A minibinder against a cyclic nucleotide-binding domain

The surface we are looking at is the exposed edge of a beta strand, the loop that follows it, and a glutamate on a neighbouring loop. It belongs to a cyclic nucleotide-binding domain-containing protein from Nocardioidaceae, and an 82-residue minibinder covers it. Every structure and every change in binding here is computed, and nothing is measured at the bench.

The target: MRRDRFAPDPETIARLKELSGLNDNDVQKVAELGRLVHLPDSWSLILETTPADAAYYILEGEVSVRRGGEEVATLGPGTFIGEAAIMNHSIRSAAVVTKTEVTALNFTPESGRELVAAVPSIGEAIAEADAERTADNAGE

The starting binder: WVEREAVRAAKELLRRLGLSSIVKDVRVIAVGRIYYVKEEGELSRYADVQVELKDGSLVIILYAIKKRRFPRSMERFLRRFQ

Structure prediction before any mutation:
Amino acid sequence: MRRDRFAPDPETIARLKELSGLNDNDVQKVAELGRLVHLPDSWSLILETTPADAAYYILEGEVSVRRGGEEVATLGPGTFIGEAAIMNHSIRSAAVVTKTEVTALNFTPESGRELVAAVPSIGEAIAEADAERTADNAGE
Amino acid sequence: WVEREAVRAAKELLRRLGLSSIVKDVRVIAVGRIYYVKEEGELSRYADVQVELKDGSLVIILYAIKKRRFPRSMERFLRRFQ
Repeated sequence: MRRDRFAPDPETIARLKELSGLNDNDVQKVAELGRLVHLPDSWSLILETTPADAAYYILEGEVSVRRGGEEVATLGPGTFIGEAAIMNHSIRSAAVVTKTEVTALNFTPESGRELVAAVPSIGEAIAEADAERTADNAGE
Repeated sequence: WVEREAVRAAKELLRRLGLSSIVKDVRVIAVGRIYYVKEEGELSRYADVQVELKDGSLVIILYAIKKRRFPRSMERFLRRFQ
């Protein structure tokens, strides 16, 4: 197996458990599949109309969801960003830019699919969020 | 050229902050993206520099191409890892 597995620190585990409500075993799996990243403010996690190749679960900080250069929403700790990479959507309908410094768990399409397989409740939450965002885009 | 300059500048900044011992790798992941960095007060082009730490985590910092330096906010951000 060539995918990196990361040894999660206790602080990340505790925060993830607080935000997600997952049991200890599932929290451990999420933390091991994700890669901890530290992002400055004003950084673009997702560019509009580009192929989705990364997903993020926000641990600290906030991001701005932007369409056509305008902020349409903000998302904070406990939210999944870039679920298209996991849900096989080919095109992003909005950009995502950090509003603050952000700490997050980063997933590739591969580790994201592994995450959904290993922790079905996360897959359900991702699918629910994806459906809400897809319905919003269609209403526009 | 920008990539080599940004990496060199990042390594020097990390060294000045005493962080070299926890850094595994430094690389540029994008060049020429336009950002508004508040402390710089203008839109400008940056190189997105990824710093991989020995614990496996990643840190992103922005190198100002025109000014040929990291904004002070990036230095302040990095101090969190001292």

The binder lays its third strand along target residues R35 to H38, with L58 and I60 pairing backbone to backbone. Binder Y35, Y36 and D48 meet the target loop at S42 and W43. The binder's second helix brings M74, F77 and F81 against target H38 to P40. Salt bridges join binder E52 to target R35, and binder R80 to target E101.

Edits are always to the binder. Each variant is built on the best design so far, which we call the baseline, and is compared with it.

Variant 1. In the L58Y, V59Q variant, predicted recognition of the target is far poorer than in the baseline. Both positions lie on the pairing strand, where L58 rests against target R35 and V37, and V59 against H38. The variant has no reliable pose, so we can only infer that the bulky ring, the polar amide or both disturb the pairing.

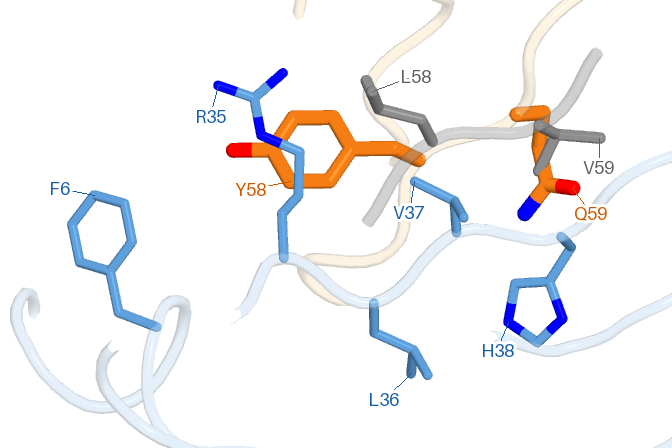
L58Y and V59Q near target R35 to H38, with old side chains in gray, new ones in orange and target residues in blue. In every panel, a dashed line is a polar contact in that particular model; only those that persist from model to model count as bonds in the text.

Variant 2. As long as R33W and G56P are included, the binder is expected to fall far short of the baseline. R33, on the first strand, only grazes target S44 and L47, while G56 makes a backbone hydrogen bond to target R35. Proline lacks an amide hydrogen and restricts the backbone, which makes it a suspect, but no dependable pose emerges to tell us more.

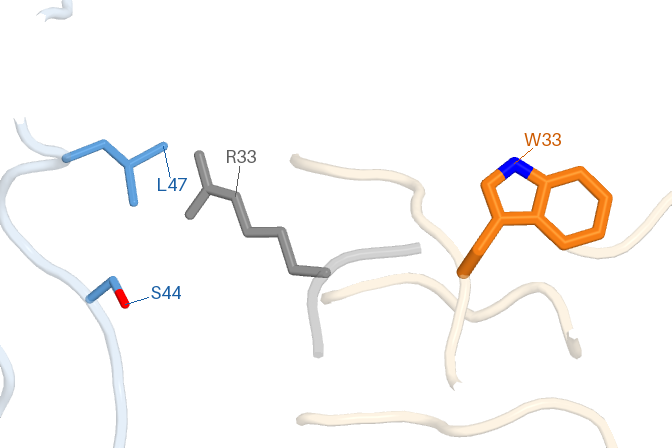
R33W beside target S44 and L47, with the variant laid onto the earlier design's pose.

Variant 3. With I29L and F77K in place, the binder appears, in the model, to underperform the baseline badly. I29, on the first strand, has no lasting target contact, but the F77 ring lies against target H38, L39, P40 and E101. The variant's placement is uncertain. Plausibly, a charge suits that sheltered spot poorly, even with a glutamate nearby.

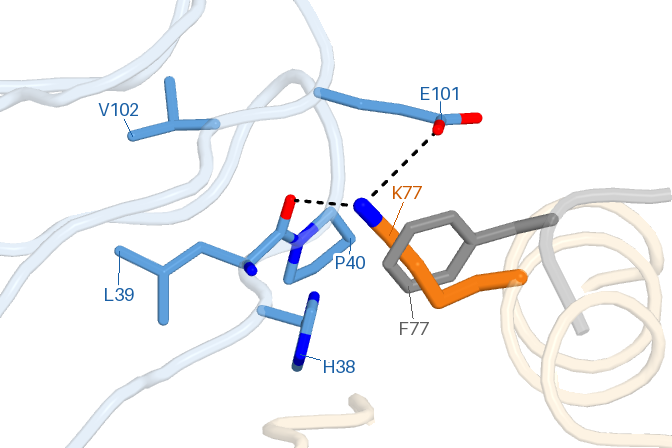
F77K among target H38, L39, P40 and E101.

Variant 4. For Y35Q with G56V, the prediction is greatly weakened binding. Binder Y35 leans on target W43, whereas glutamine just skims the loop. V56 gives up the backbone hydrogen bond to target R35 and brushes F6 and P8 instead. The binder shifts, pulling S57 off target L36 and V59 off H38. Since proline at 56 also accompanies a large loss, this position may need glycine's flexibility.

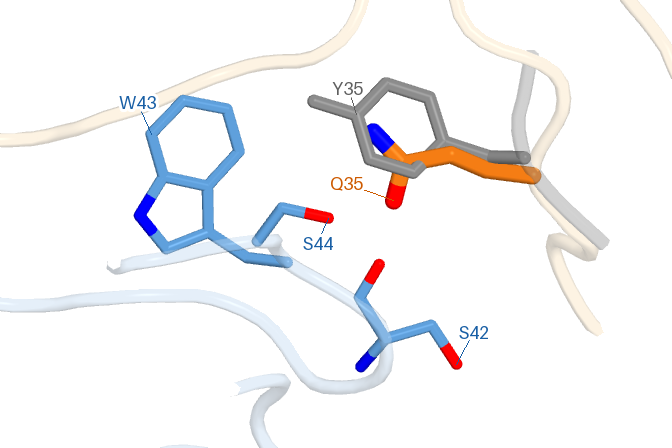
Y35Q next to target S42, W43 and S44.

Variant 5. Adding D48W and V59N should make predicted binding much weaker. D48, on the second strand, hydrogen-bonds to target W43, and tryptophan puts a large ring in place of that small acceptor. Asparagine makes the side chain facing target H38 polar. Either could do harm, and the model cannot settle on a pose.

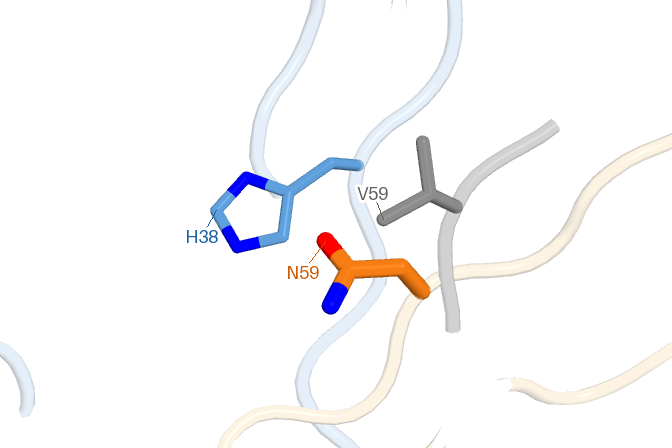
V59N beside target H38.

Variant 6. In the F77Y, R80Q variant, computed recognition is poorer than in the baseline. Y77 hydrogen-bonds to the backbone of target H38 and L39 but no longer packs against H38. Q80 reaches target E101 with a neutral hydrogen bond in place of the salt bridge. The new bonds apparently fail to repay the lost packing or charge pairing.

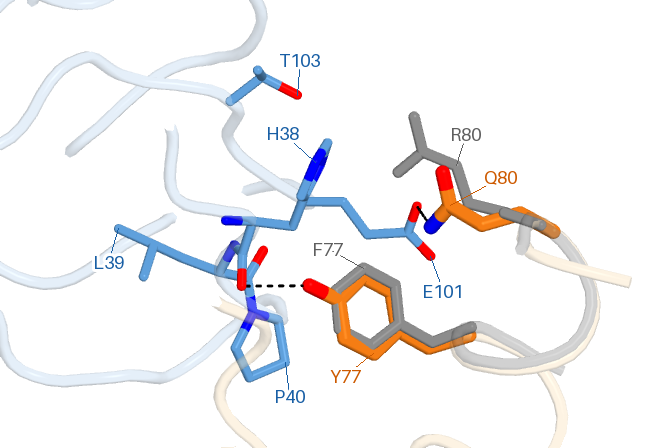
F77Y and R80Q near target H38, L39, P40 and E101.

Variant 7. As long as K11R and E39D are included, the binder is predicted to outbind the baseline. Position 11 is on the first helix and 39 is in a loop. Both keep their charge, and neither holds a target contact before or after, so the contacts do not explain the gain. We carry both edits into a new baseline.

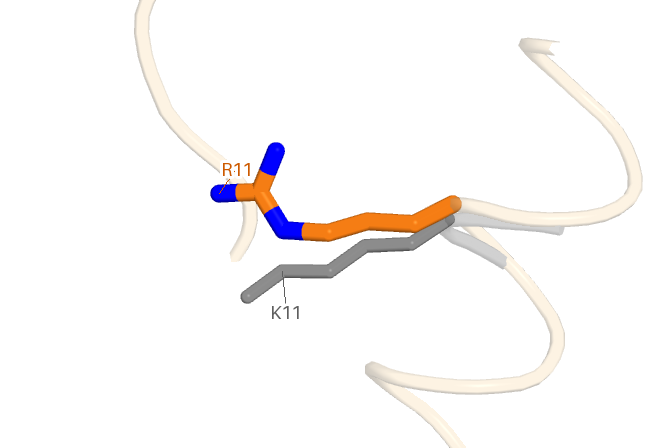
K11R, with no target residue close enough to be drawn.

Variant 8. With Y36F and L58V in place, the modelled binder appears to underperform the baseline. The backbone hydrogen bond from binder loop position 36 moves from target S42 to S44. V58 keeps leucine's pairing and packing partners, yet G56 loses its bond to target R35. The shorter side chain may seat the strand less well, though the loop change could also be responsible.

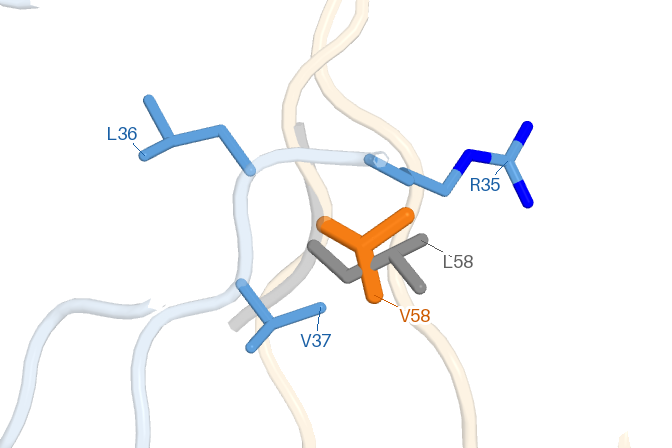
L58V against target R35, L36 and V37.

Variant 9. For I60L with F77Q, predicted binding is sharply weakened. L60 still pairs with target H38 and lies against L39, P40 and W43. Q77 hydrogen-bonds to the H38 backbone but stops packing on H38 and L39. As in variant 6, a polar group at 77 seems a poor trade for nonpolar surface, although leucine's different shape at 60 may contribute.

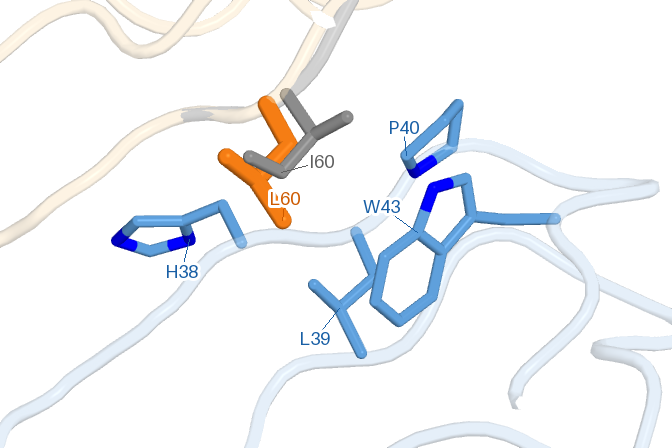
I60L among target H38, L39, P40 and W43.

Variant 10. Adding V59N and I60M is expected to make binding far weaker. These edits replace adjacent beta-branched residues, which favor strand geometry, right where the binder pairs with target H38. No trustworthy pose results. Every variant so far with an amide at 59 fares badly, though always alongside another edit.

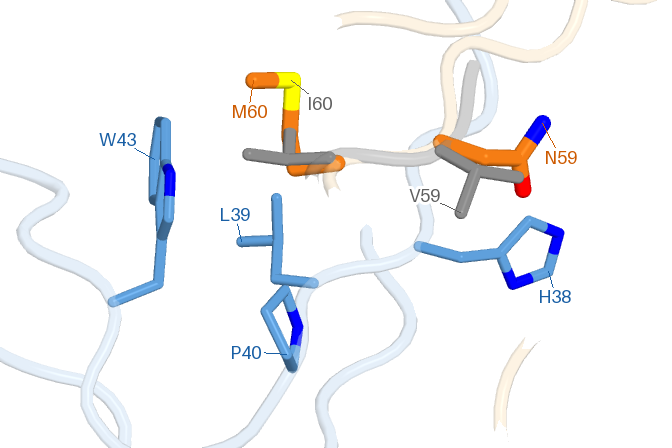
I60M and V59N near target H38, L39, P40 and W43.

Variant 11. In the Y35R, R80K variant, predicted recognition is improved over the baseline. Binder Y35, which in this baseline hydrogen-bonds to target W43 and packs on W43 and S44, gives way to an arginine that only brushes the loop. K80 preserves the salt bridge to target E101, and binder L62 now settles against target P40. That contact may help, but we cannot credit either edit alone. Both join the baseline.

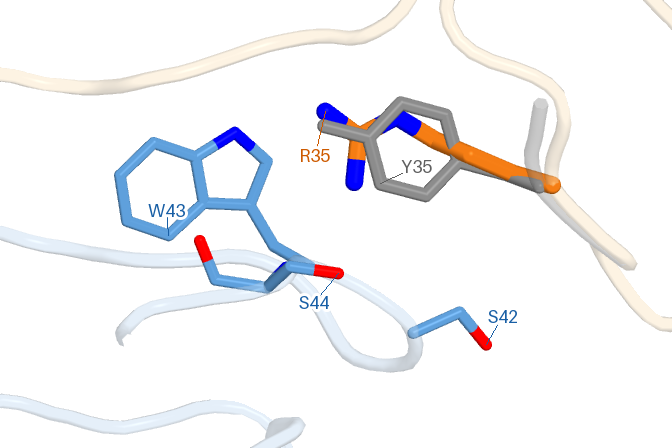
Y35R beside target S42, W43 and S44.

Variant 12. As long as L58S and F81S are included, the binder is predicted to trail the baseline. S58 keeps the backbone pairing with target L36 and H38 but loses the packing on target R35 and V37. S81 still touches H38, with much less surface to offer than phenylalanine. Backbone pairing seems to work best with side-chain packing around it.

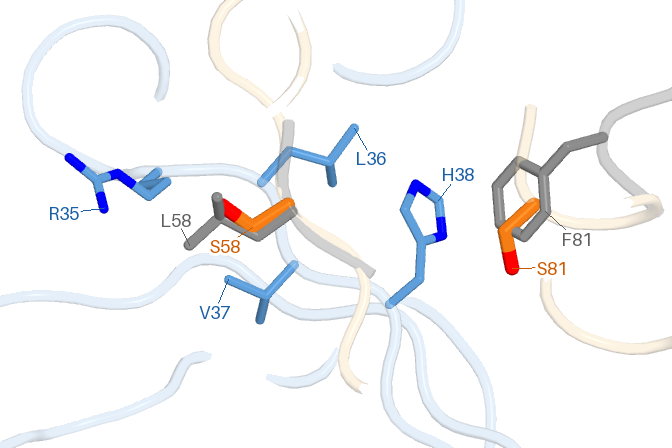
L58S and F81S along target R35 to H38.

Variant 13. With D48S and L62I in place, the binder appears to match the baseline in predicted binding. Serine keeps the hydrogen bond to target W43 and also packs against it, suggesting that position 48 can manage without a charge. On the third strand, I62 exchanges contact with target P40 for W43. Neither edit is kept.

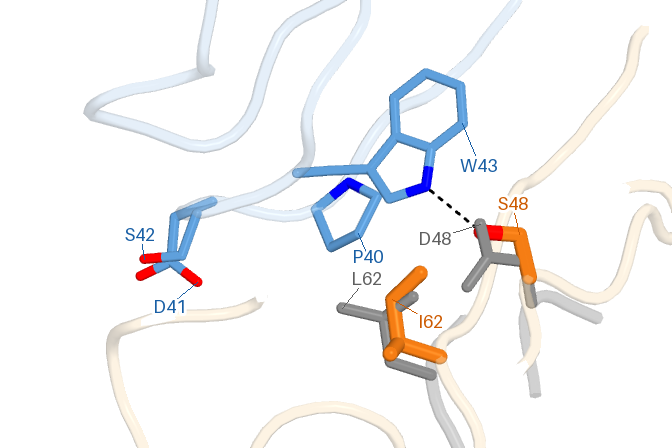
L62I and D48S around target P40 to W43.

Variant 14. For W1G with M74N, the prediction is improved binding. Position 1 makes no steady target contact in either form. M74 rests on target P40, while asparagine hardly reaches it. The contacts give no reason for the gain, but they suggest that this methionine's packing is dispensable. Both edits go forward into the baseline.

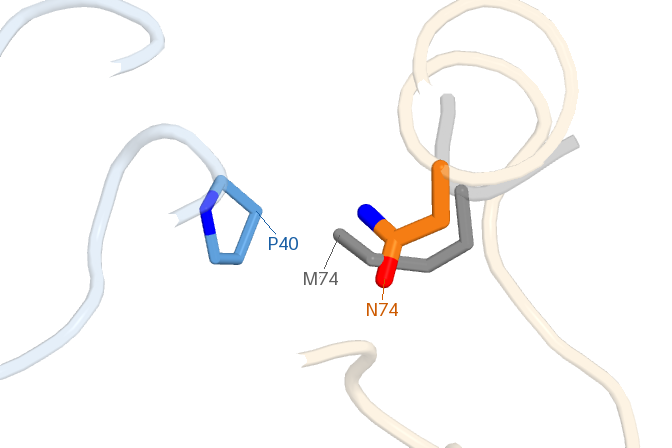
M74N near target P40.

Variant 15. Adding S57R and F81K should make modelled binding much weaker. Binder S57 sits against target L36, and F81 against H38. Long, positively charged side chains may crowd this strand edge or be repelled by nearby target R35, but without a credible pose that remains a guess.

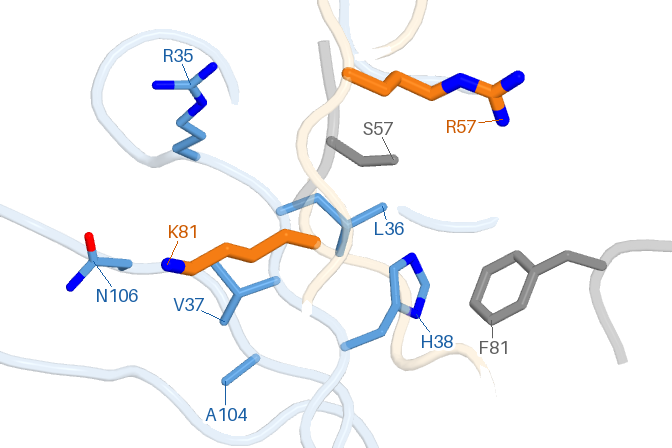
F81K and S57R near target R35 to H38, with the variant laid onto the earlier design's pose.

Variant 16. In the K24R, R33N variant, computed recognition is about equal to that of the baseline. First-strand position 24 has no steady target contact either way, and N33 loses arginine's faint touch on target S44 and L47. That touch seems to matter little. The baseline stays.

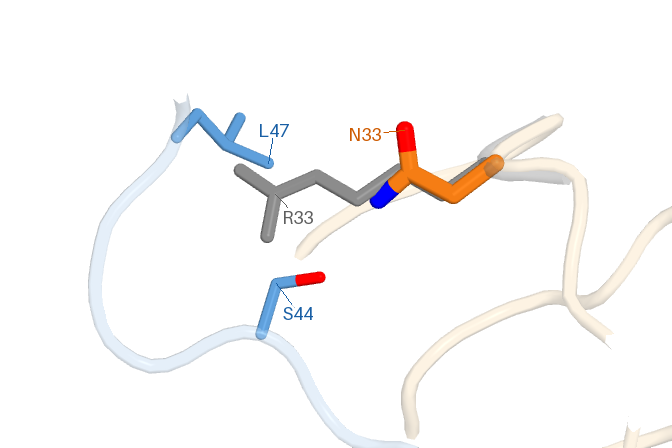
R33N near target S44 and L47.

Variant 17. As long as R35Q and V59L are included, the binder is expected to track the baseline closely. In the current baseline, binder R35 packs on target W43 and hydrogen-bonds to the S42 backbone; glutamine bonds to the S44 backbone instead. Binder Y36 loses its bond to S42, while binder R33 engages S44 and binder V37 meets S42. L59 stays against target H38, so another nonpolar residue seems acceptable there. Glutamine's showing at 35 also points toward G56V as the trouble in variant 4. We keep neither edit.

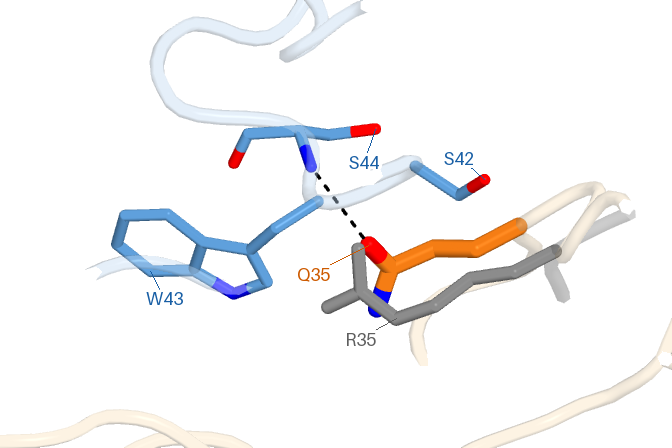
R35Q beside target S42, W43 and S44.

Variant 18. With V59Q and N74V in place, the binder appears, by prediction, to fall far below the baseline. Q59 scarcely reaches target H38, and V74 loses the slight contact with P40. The pose moves, separating binder Y36 from target S42, F77 from L39 and F81 from H38. Position 74 accommodates both methionine and asparagine, so the amide at 59 is the likelier cause.

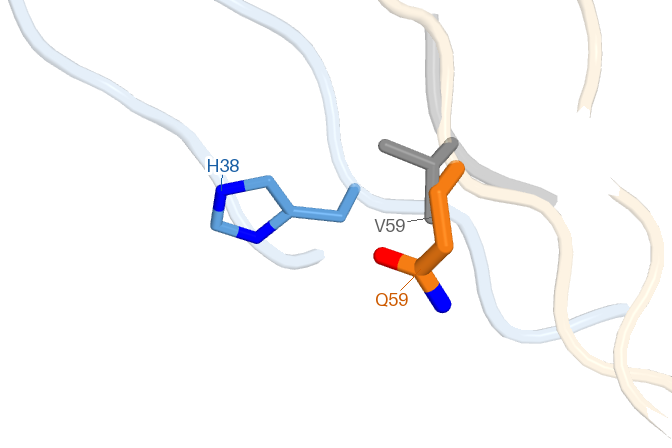
V59Q next to target H38.

Variant 19. For E52Q with F77M, predicted binding is essentially unchanged. Q52, on the second strand, gives up the salt bridge and only grazes target R35. M77 retains phenylalanine's contacts with target H38, L39, P40 and E101, and binder K38 gains a hydrogen bond to the backbone of target K99. Nonpolar bulk seems to suffice at 77, and the salt bridge is either minor or compensated. The baseline stands.

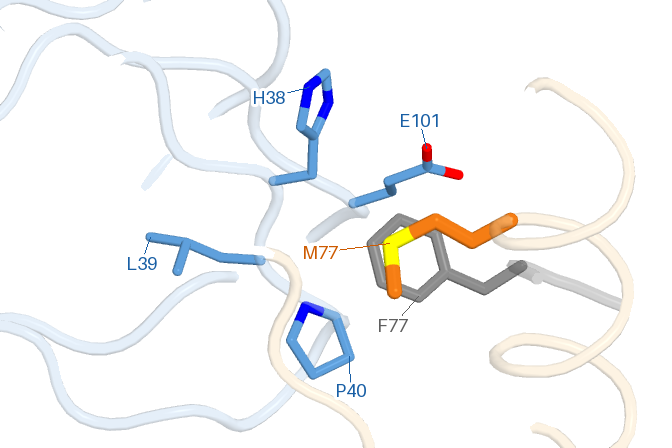
F77M among target H38, L39, P40 and E101.

The best design overall is variant 14, carrying W1G, K11R, Y35R, E39D, M74N and R80K. It is predicted to bind far better than the starting design, with a confidently modelled interface.

Its sequence: GVEREAVRAARELLRRLGLSSIVKDVRVIAVGRIRYVKDEGELSRYADVQVELKDGSLVIILYAIKKRRFPRSNERFLRKFQ

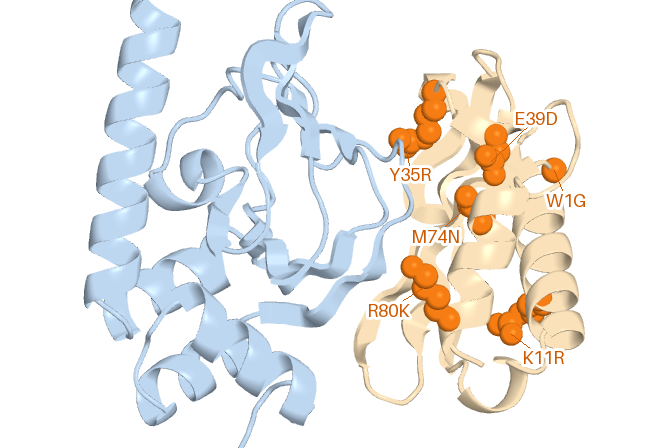
The whole final complex, with the target in pale blue, the binder in pale orange and side chains that differ from the start as orange spheres.

So what does this target want? The gains come from paired edits outside the pairing strand, and the contacts explain them only in part. Above all, the predictions favor preserving that strand along target R35 to H38: glycine at binder position 56, a small serine at 57, leucine at 58, valine or leucine at 59, and isoleucine at 60. Over target H38 to P40, they favor phenylalanine or methionine at binder 77 and phenylalanine at 81, with L62 against P40.

Around that core, they favor a positive charge at binder 80 for target E101, and a small hydrogen-bonding side chain at 48, aspartate or serine, for target W43. Arginine or glutamine at binder 35 suits the target loop, where Y36 adds a backbone bond. Binder positions 52 and 74 look more forgiving.

Since edits always come in pairs, the cautions are inferences too. The predictions argue against proline or valine at binder 56, smaller or aromatic replacements at 58, amides at 59, polar or charged groups at 77 and 81, and added bulk at 48 or 57. They favor a binder that pairs with the target's strand edge and keeps close, nonpolar packing on both sides of it.